# Reshaping a minibinder against a Paenibacillus dockerin domain-containing protein

The target is a dockerin domain-containing protein from Paenibacillus, or possibly one domain of it.

Target sequence: MIDRIKAVSFKDLNQDGRTDIIIIADYITGVNAHGIERLPVAGIYFQKKDNTYTTLPELDKSINQTGHNRTLQNIIQYVSKQRINM

Starting binder: SKKAKARYNNMYISKMFLAKAIVKLIQKLQKSGGRDPEKLAREVVNEIYDEMLKKLSPYLSEKEVKAVADKIFELLMELVEALNGGPIPIEWN

Predicted complex (target, then binder):
């Protein structure tokens, strides 16, 4: 369940001249004996030539699993090291 | 487990609808010169609601889909506040 937006970036991440989107949002992932479990989740949305957006699920998974999902700068630096062509 | 898979699919789809809603709101605000952002946010949610019902119905009841749509509207209004100097960090190119 979406809880709240933590950060949003509008930036050309793969230098193709099209503005991409980064969203960091907190999600409620469960309830345990100690309360509500929340998880910050980053998603990256690359703009295509037809102005629709697409995702790279393995990239999102990598960002979230390596802990780069905490700040926009960490995500931007992580993505800059990848070669991403859309 | 089936429960964990359903929760993952719900999260993934909701994440994509939040992104779609944000894009649509920004496009509407650019066309309107920023006028009446609450009306535009409601229009955005109304425009995506049928697709939300279709894609989330395998995992959520209609009442739960409406709750997600209401939450997306709330988040769009928080984004509007951020564009006017609120606490959510927004970075542009």
């Amino acid at each position: 369940m979406i809880d709240r937006i933590k950060a949003v970036s509008f930036k050309d991440l793969n230098q193709d001249g099209r503005t991409d989107i980064i969203i960091i949002a907190d999600y409620i992932t469960g309830v345990n004996a100690h309360g509500i479990e929340r998880l910050p989740v980053a998603g990256i949305y690359f703009q295509k030539k037809d102005n629709t957006y697409t995702t790279l699920p393995e990239l999102d998974k990598s960002i979230n699993q390596t802990g780069h999902n905490r700040t926009l700068q960490n995500i931007i630096q992580y993505v800059s090291k990848q070669r991403i062509n859309m | 487990s089936k429960k964990a898979k359903a929760r993952y699919n719900n999260m993934y789809i909701s994440k994509m609808f939040l992104a779609k809603a944000i894009v649509k709101l920004i496009q509407k605000l650019q066309k309107s010169g920023g006028r009446d952002p609450e009306k535009l946010a409601r229009e955005v949610v109304n425009e995506i609601y049928d697709e939300m019902l279709k894609k989330l119905s395998p995992y959520l009841s209609e009442k739960e889909v409406k709750a997600v749509a209401d939450k997306i509207f709330e988040l769009l209004m928080e984004l509007v506040e951020a564009l006017n100097g609120g606490p959510i960090p927004i970075e542009w190119n």

All structures and outcomes here come from computational prediction, not from experiment.

## 1. Glu91Phe

Introduced into the starting binder, our first template, Glu91Phe impairs predicted binding. Glu91, on the binder's strand, makes backbone hydrogen bonds with target Val8 and Phe10 and rests against Ser9 and Leu72. Phenylalanine keeps only the Leu72 contact, suggesting that a side chain can upset pairing between backbones.

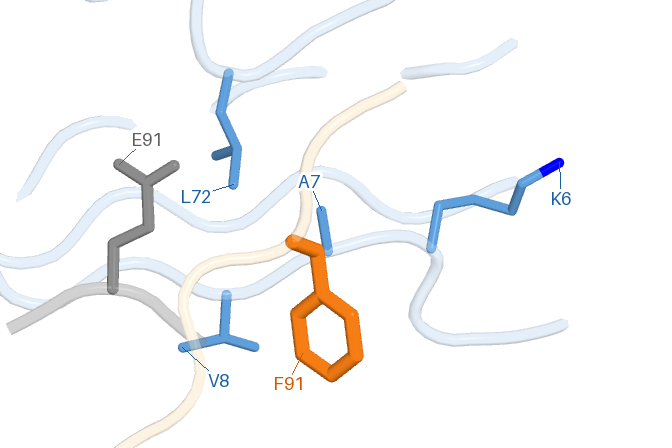
Glu91Phe near target Val8 and Leu72, with the old binder overlaid on the new pose, the old side chain gray, the new one orange and target residues blue. These views use one predicted model apiece and draw its polar contacts as dashes; some don't hold up in repeat predictions, and the text doesn't count them.

## 2. Lys71Tyr/Leu75Tyr

Checked in silico, Lys71Tyr/Leu75Tyr looks like a large downgrade. In the template's third helix, Lys71 hydrogen-bonds to the backbone of target Asp3, while Leu75 lies against target Ile2, Arg4 and Ile5. The variant cannot be placed reliably. Two rings may crowd this edge, but neither can be blamed alone.

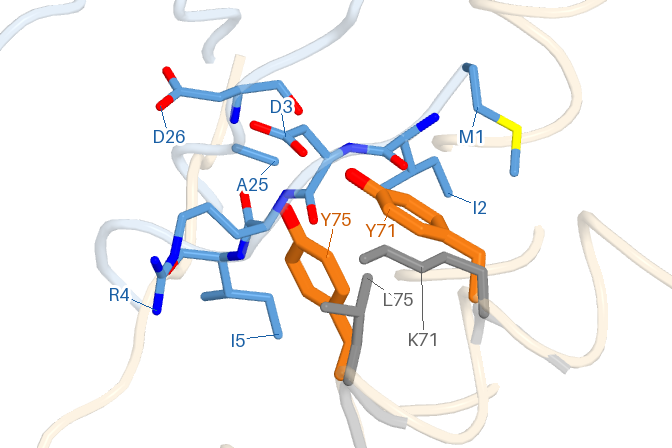
Lys71Tyr/Leu75Tyr superimposed on the template's pose, beside target Met1 through Ile5.

## 3. Pro89Tyr

For Pro89Tyr, the predicted call is worse. This binder loop position keeps its backbone hydrogen bond with target Val8, but its packing moves from target Ala7 to Leu72, which binder Glu91 stops touching. The ring may simply displace a useful neighbour.

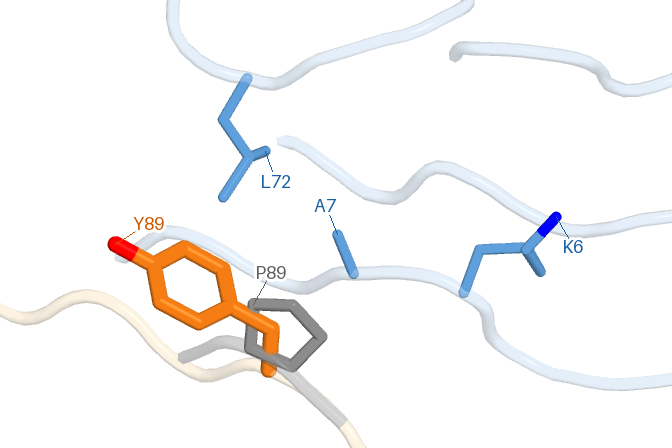
Pro89Tyr beside target Lys6, Ala7 and Leu72.

## 4. Ile22Lys/Ala67Leu

With Ile22Lys/Ala67Leu, modelled binding drops sharply. Ile22, in the binder's first helix, normally meets target Ile23, whereas Ala67 in the third helix has no consistent target contact. No dependable arrangement emerges for the variant. Burying lysine's charge against a hydrophobic surface is a plausible cause, though the leucine may contribute.

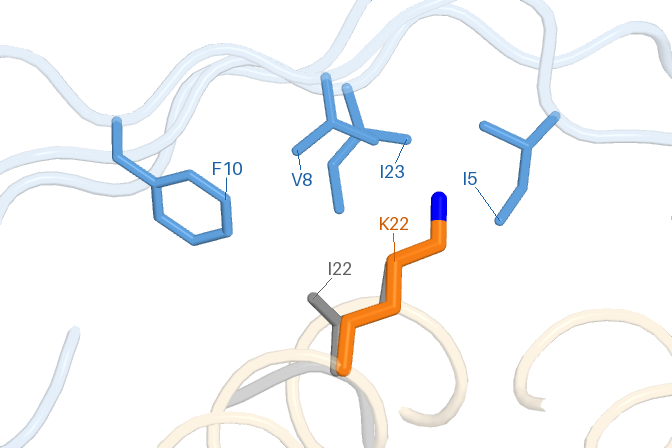
Ile22Lys superimposed on the template's pose, near target Ile5, Val8, Phe10 and Ile23.

## 5. Met11Glu/Ala67Val

With Met11Glu/Ala67Val in place, the binder is predicted to fall far short of the template. Position 11 in its first helix still touches target Tyr27, and position 67 still has no steady partner. Binder Tyr12, Lys15 and Met16 even gain contacts, so contacts alone do not explain the loss. Glutamate may suit the aromatic neighbour less well than methionine does.

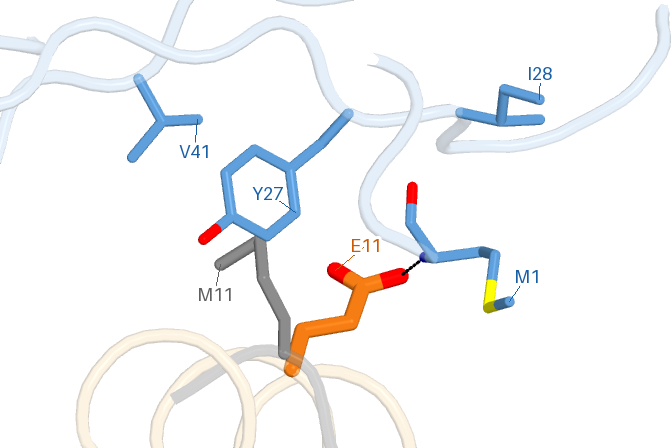
Met11Glu near target Tyr27, Ile28 and Val41.

## 6. Leu79Phe

Introducing Leu79Phe improves predicted binding. Leucine at this third-helix position only grazes target Val8, while phenylalanine settles against both Val8 and Phe10, probably filling spare hydrophobic space. Elsewhere, binder Tyr12 and Lys15 gain contacts with target Pro57 and Tyr45 respectively, and binder Arg7 stops packing against target Thr29. This variant becomes the template.

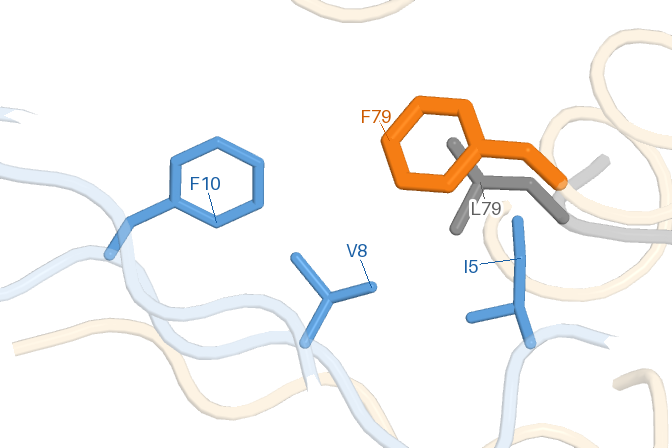
Leu79Phe beside target Ile5, Val8 and Phe10.

## 7. Lys71Arg/Ile90Leu

In silico, Lys71Arg/Ile90Leu looks like a downgrade. Arginine preserves the hydrogen bond to the backbone of target Asp3 but loses lysine's packing along Met1, Ile2 and Asp3. On the binder's strand, position 90 trades target Phe10 for Val8. Both replacements conserve chemistry while changing shape, and either could be responsible.

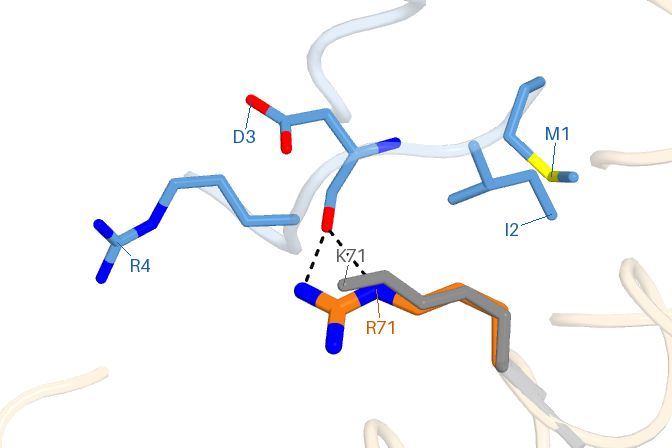
Lys71Arg beside target Met1, Ile2, Asp3 and Arg4.

## 8. Lys15Val

The computed call on Lys15Val is better. In the first helix, Lys15 forms a salt bridge with target Asp60 and backbone-mediated hydrogen bonds with Tyr27 and Tyr45. Valine gives these up, keeps target Val41 and adds Ala25. Binder Tyr8 now reaches target Lys61 and Asn64, although binder Pro89 leaves target Ala7.

A compact nonpolar group probably suits this patch because lysine must shed water to enter it, a cost that a salt bridge need not repay. Val15 joins Phe79 in the template.

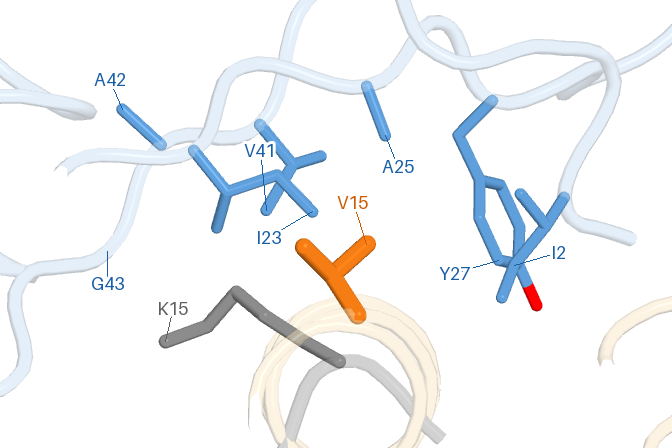
Lys15Val among target Ala25, Tyr27 and Val41.

## 9. Pro89Glu

With Pro89Glu, modelled binding holds steady. The loop retains its backbone bond to target Val8 and picks up Ala7 and Leu72, while binder Glu91 gains a hydrogen bond to target Ser9. These additions bring no clear benefit, perhaps because proline's rigidity is lost. The template keeps Pro89.

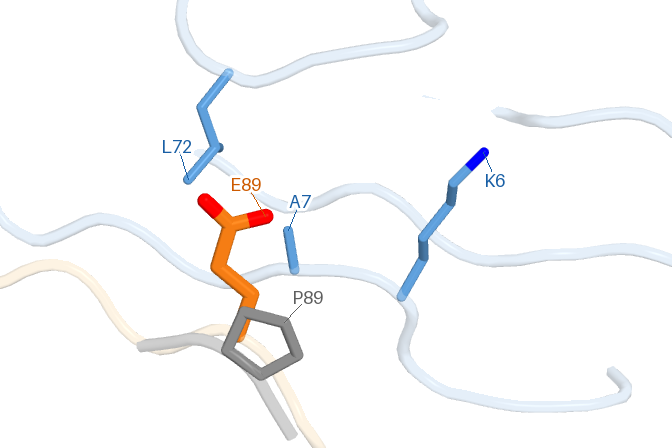
Pro89Glu near target Lys6, Ala7 and Leu72.

## 10. Ile22Met/Leu75Lys

Carrying Ile22Met/Leu75Lys, the binder underperforms the template in the prediction. Met22 fits more closely against target Ile5, Val8 and Ile23. Lys75 loses target Ile2 and bonds to the backbone of Asp3, which binder Lys71 releases, and binder Phe79 loses target Val8. The local gains seem to come at the neighbours' expense.

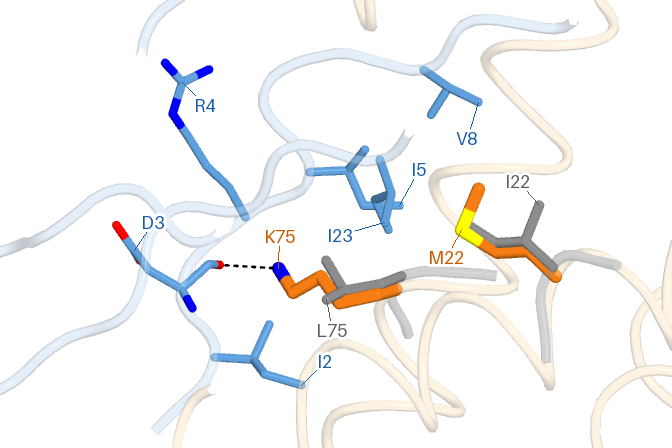
Ile22Met/Leu75Lys with target Ile2, Asp3, Ile5, Val8 and Ile23.

## 11. Tyr8Met/Pro89Lys

Introduced together, Tyr8Met/Pro89Lys greatly impair predicted binding. Tyr8, in the first helix, lies against target Lys61 and Asn64 and hydrogen-bonds to the latter, whereas methionine merely brushes target Gln65. Binder Tyr12 also shifts from target Pro57 and Asp60 to Val41 and Asn64. Lys89 keeps the loop's backbone bond, so suspicion falls on position 8, without proof.

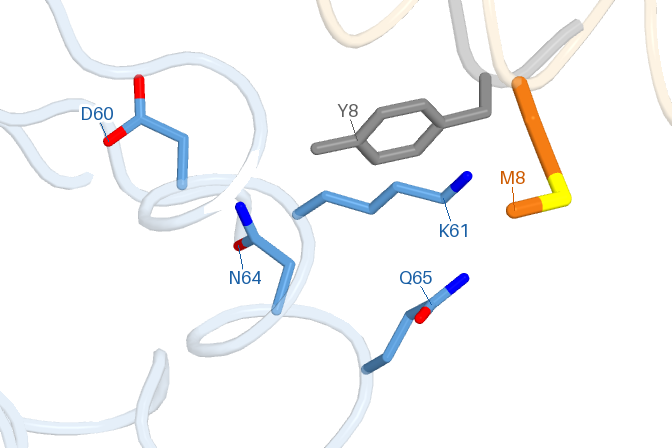
Tyr8Met near target Lys61, Asn64 and Gln65.

## 12. Tyr8Glu

Checked computationally, Tyr8Glu looks like a severe downgrade. Glutamate hydrogen-bonds to target Gln65 but abandons Lys61 and Asn64. Binder Tyr12 shifts again, and binder Val15 loses target Ala25. This single replacement shows that position 8 matters in this template, and suggests that a polar contact cannot stand in for the ring.

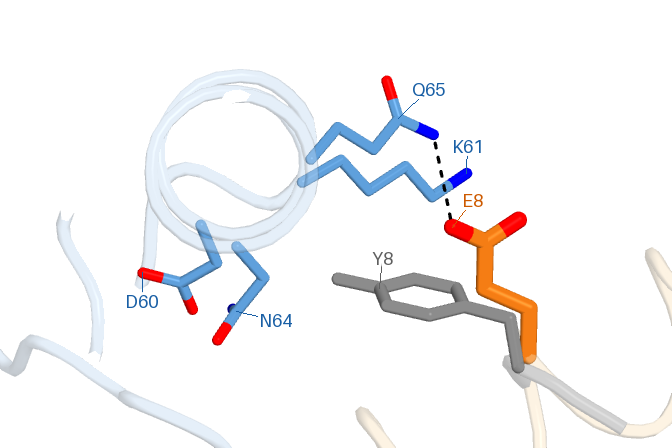
Tyr8Glu beside target Lys61, Asn64 and Gln65.

## 13. Tyr8Ile/Leu75Arg

For Tyr8Ile/Leu75Arg, the predicted call is far worse. Ile8 finds no lasting partner, and binder Tyr12 leaves target Pro57 and Asp60. Arg75 keeps leucine's neighbours and adds a hydrogen bond to the backbone of target Asp3. The missing ring is the likelier cause, though charge at position 75 could also hurt.

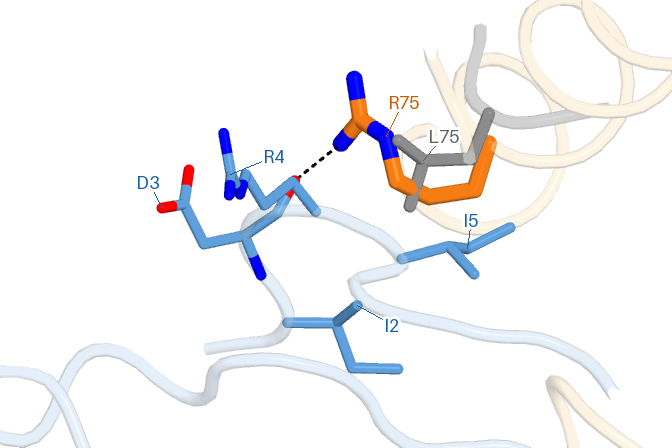
Leu75Arg beside target Ile2, Asp3, Arg4 and Ile5.

## 14. Tyr8Phe

With Tyr8Phe, binding drops according to the model. The ring still rests on target Lys61 and Asn64, but without the hydroxyl the hydrogen bond to Asn64 disappears. The loss is milder than with glutamate, suggesting that ring and hydroxyl both contribute.

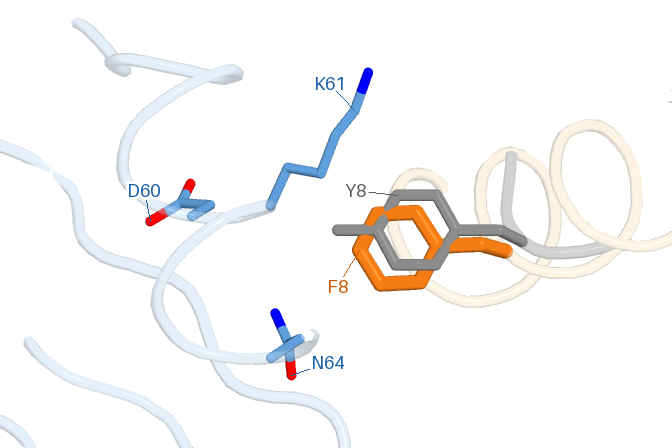
Tyr8Phe near target Asp60, Lys61 and Asn64.

## 15. Arg35Lys/Trp92Phe

With Arg35Lys/Trp92Phe in place, the binder is predicted to match the template. Loop position 35 has no regular target contact in either form, and the smaller ring at strand position 92 still meets target Phe10. Tryptophan's extra bulk appears dispensable, but neither replacement is carried forward.

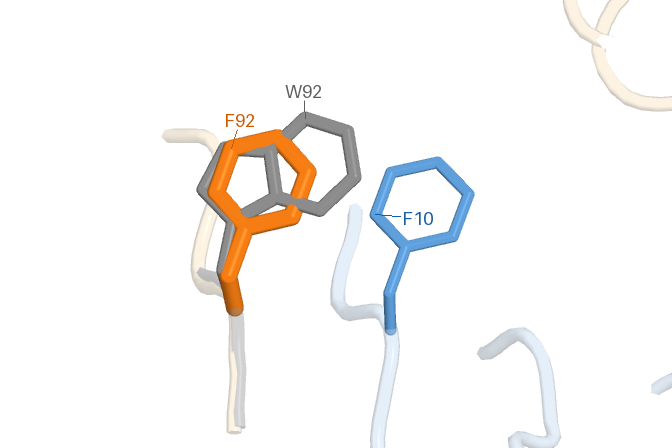
Trp92Phe beside target Phe10.

## 16. Met16Gln/Ile90Val

Introducing Met16Gln/Ile90Val weakens predicted binding. Met16 in the first helix covers target Gly43, Tyr45 and Thr55, while the more polar glutamine only skims the last two. Binder Leu18 and Val23 also lose target Ile23 and Ile21 respectively. Val90 still touches target Phe10, so looser helix packing seems the better explanation, though neither replacement is tested alone.

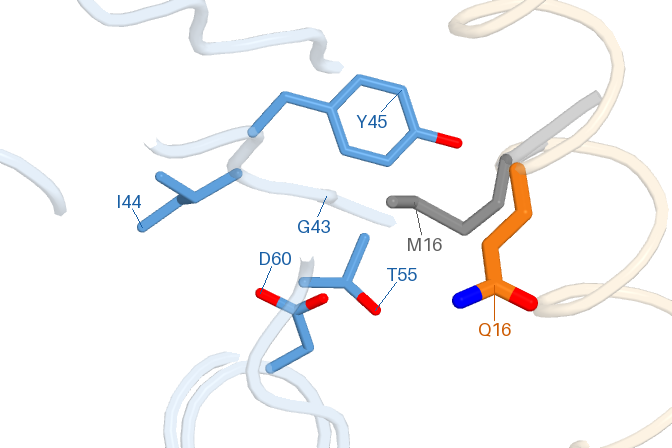
Met16Gln near target Gly43, Tyr45 and Thr55.

## 17. Tyr8Trp

In silico, Tyr8Trp looks like a wash. Tryptophan loses the hydrogen bond to target Asn64, but stays against Lys61 and Asn64 and extends to Val41. Its broader surface may compensate in a way that phenylalanine's cannot. Tyr8 stays in the template.

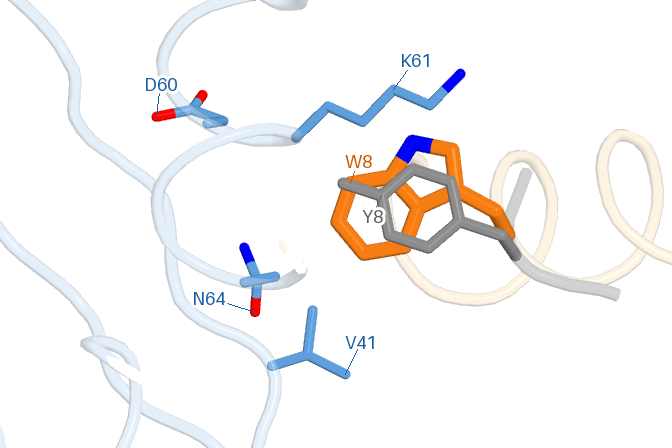
Tyr8Trp among target Val41, Lys61 and Asn64.

## 18. Trp92Tyr

The computed call on Trp92Tyr is no real difference. Like tryptophan and phenylalanine, tyrosine at this strand position leans on target Phe10, so any of these rings seems adequate. The template retains Trp92.

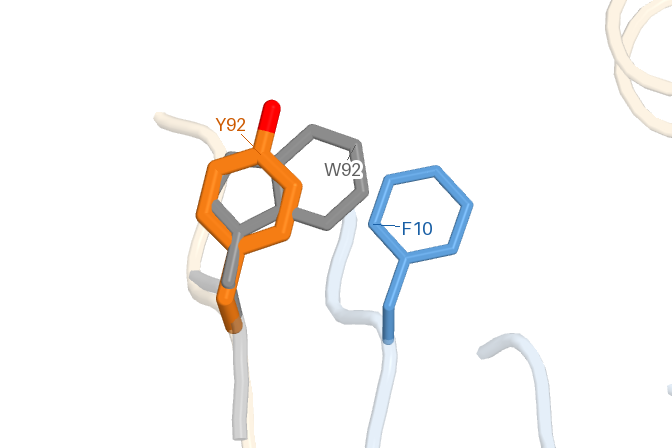
Trp92Tyr beside target Phe10.

## 19. Ala19Ile/Ile26Thr

With Ala19Ile/Ile26Thr, modelled binding rises. Both positions lie in the first helix. Ile19 keeps alanine's contacts with target Ile23 and Tyr45 and adds Ala42 and Gly43, while position 26 moves from target Phe10 to Ile21. Binder Tyr8 releases target Lys61 and Asn64, as binder Tyr12 gains target Val41 and Lys61, with a hydrogen bond to the latter's backbone.

Isoleucine plausibly fills space that alanine leaves empty, but the credit belongs to the pair, and both are kept.

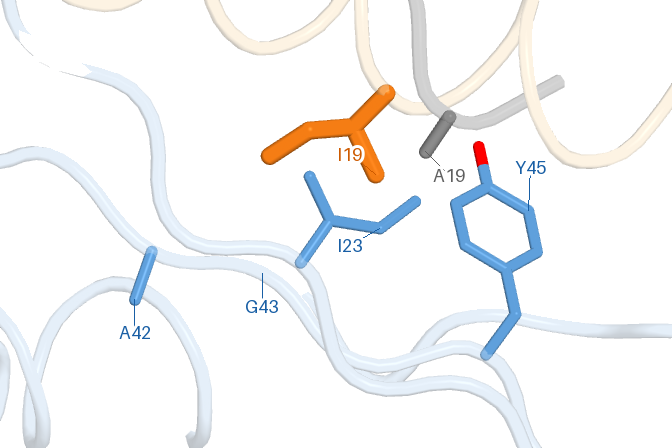
Ala19Ile among target Ile23, Ala42, Gly43 and Tyr45.

## The resulting design and what this target wants

The best design carries Lys15Val/Ala19Ile/Ile26Thr/Leu79Phe. It is predicted to be far better than the starting binder, and its interface is modelled with confidence.

Final sequence: SKKAKARYNNMYISVMFLIKAIVKLTQKLQKSGGRDPEKLAREVVNEIYDEMLKKLSPYLSEKEVKAVADKIFELLMEFVEALNGGPIPIEWN

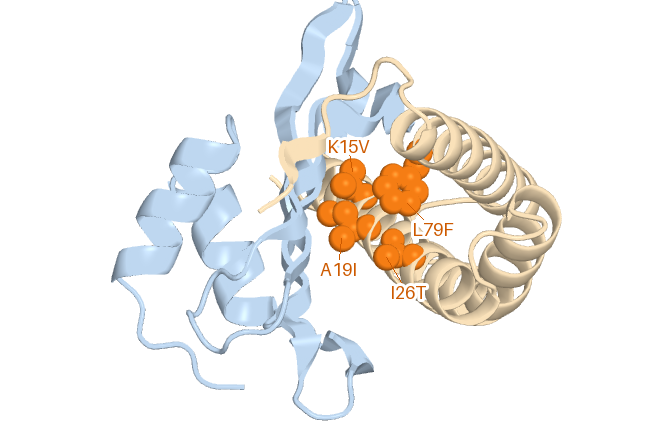
The final complex, with the target pale blue, the binder pale orange and side chains that differ from the start as orange spheres.

The predictions favor a largely hydrophobic binder face laid across the target's strands. In the first helix, that means nonpolar Met11 and compact Val15 against target Tyr27 and Val41, with Ile19, Ile22 and Val23 over the patch around target Ile23 and Tyr45, and the smaller Thr26 beside target Ile21. In the third helix, they favor Lys71 and Leu75 near target Ile2, and an aromatic residue at 79 reaching target Val8 and Phe10.

They also favor preserving the backbone pairing of binder residues 89, 91 and 93 with target Val8 and Phe10. Position 89 tolerates glutamate, and 92 accepts each aromatic tried. Binder position 8 does best with tyrosine or tryptophan while it faces target Lys61 and Asn64, although Tyr12 occupies that surface in the final design.

The predictions argue against bulky rings at binder positions 89 and 91 and against glutamate at 8. More tentatively, because the evidence comes from paired replacements, they discourage charge at 11, 22 or 75, glutamine at 16, and tyrosines at both 71 and 75. Extra contacts alone are a poor guide, so judge each replacement also by what its neighbours lose.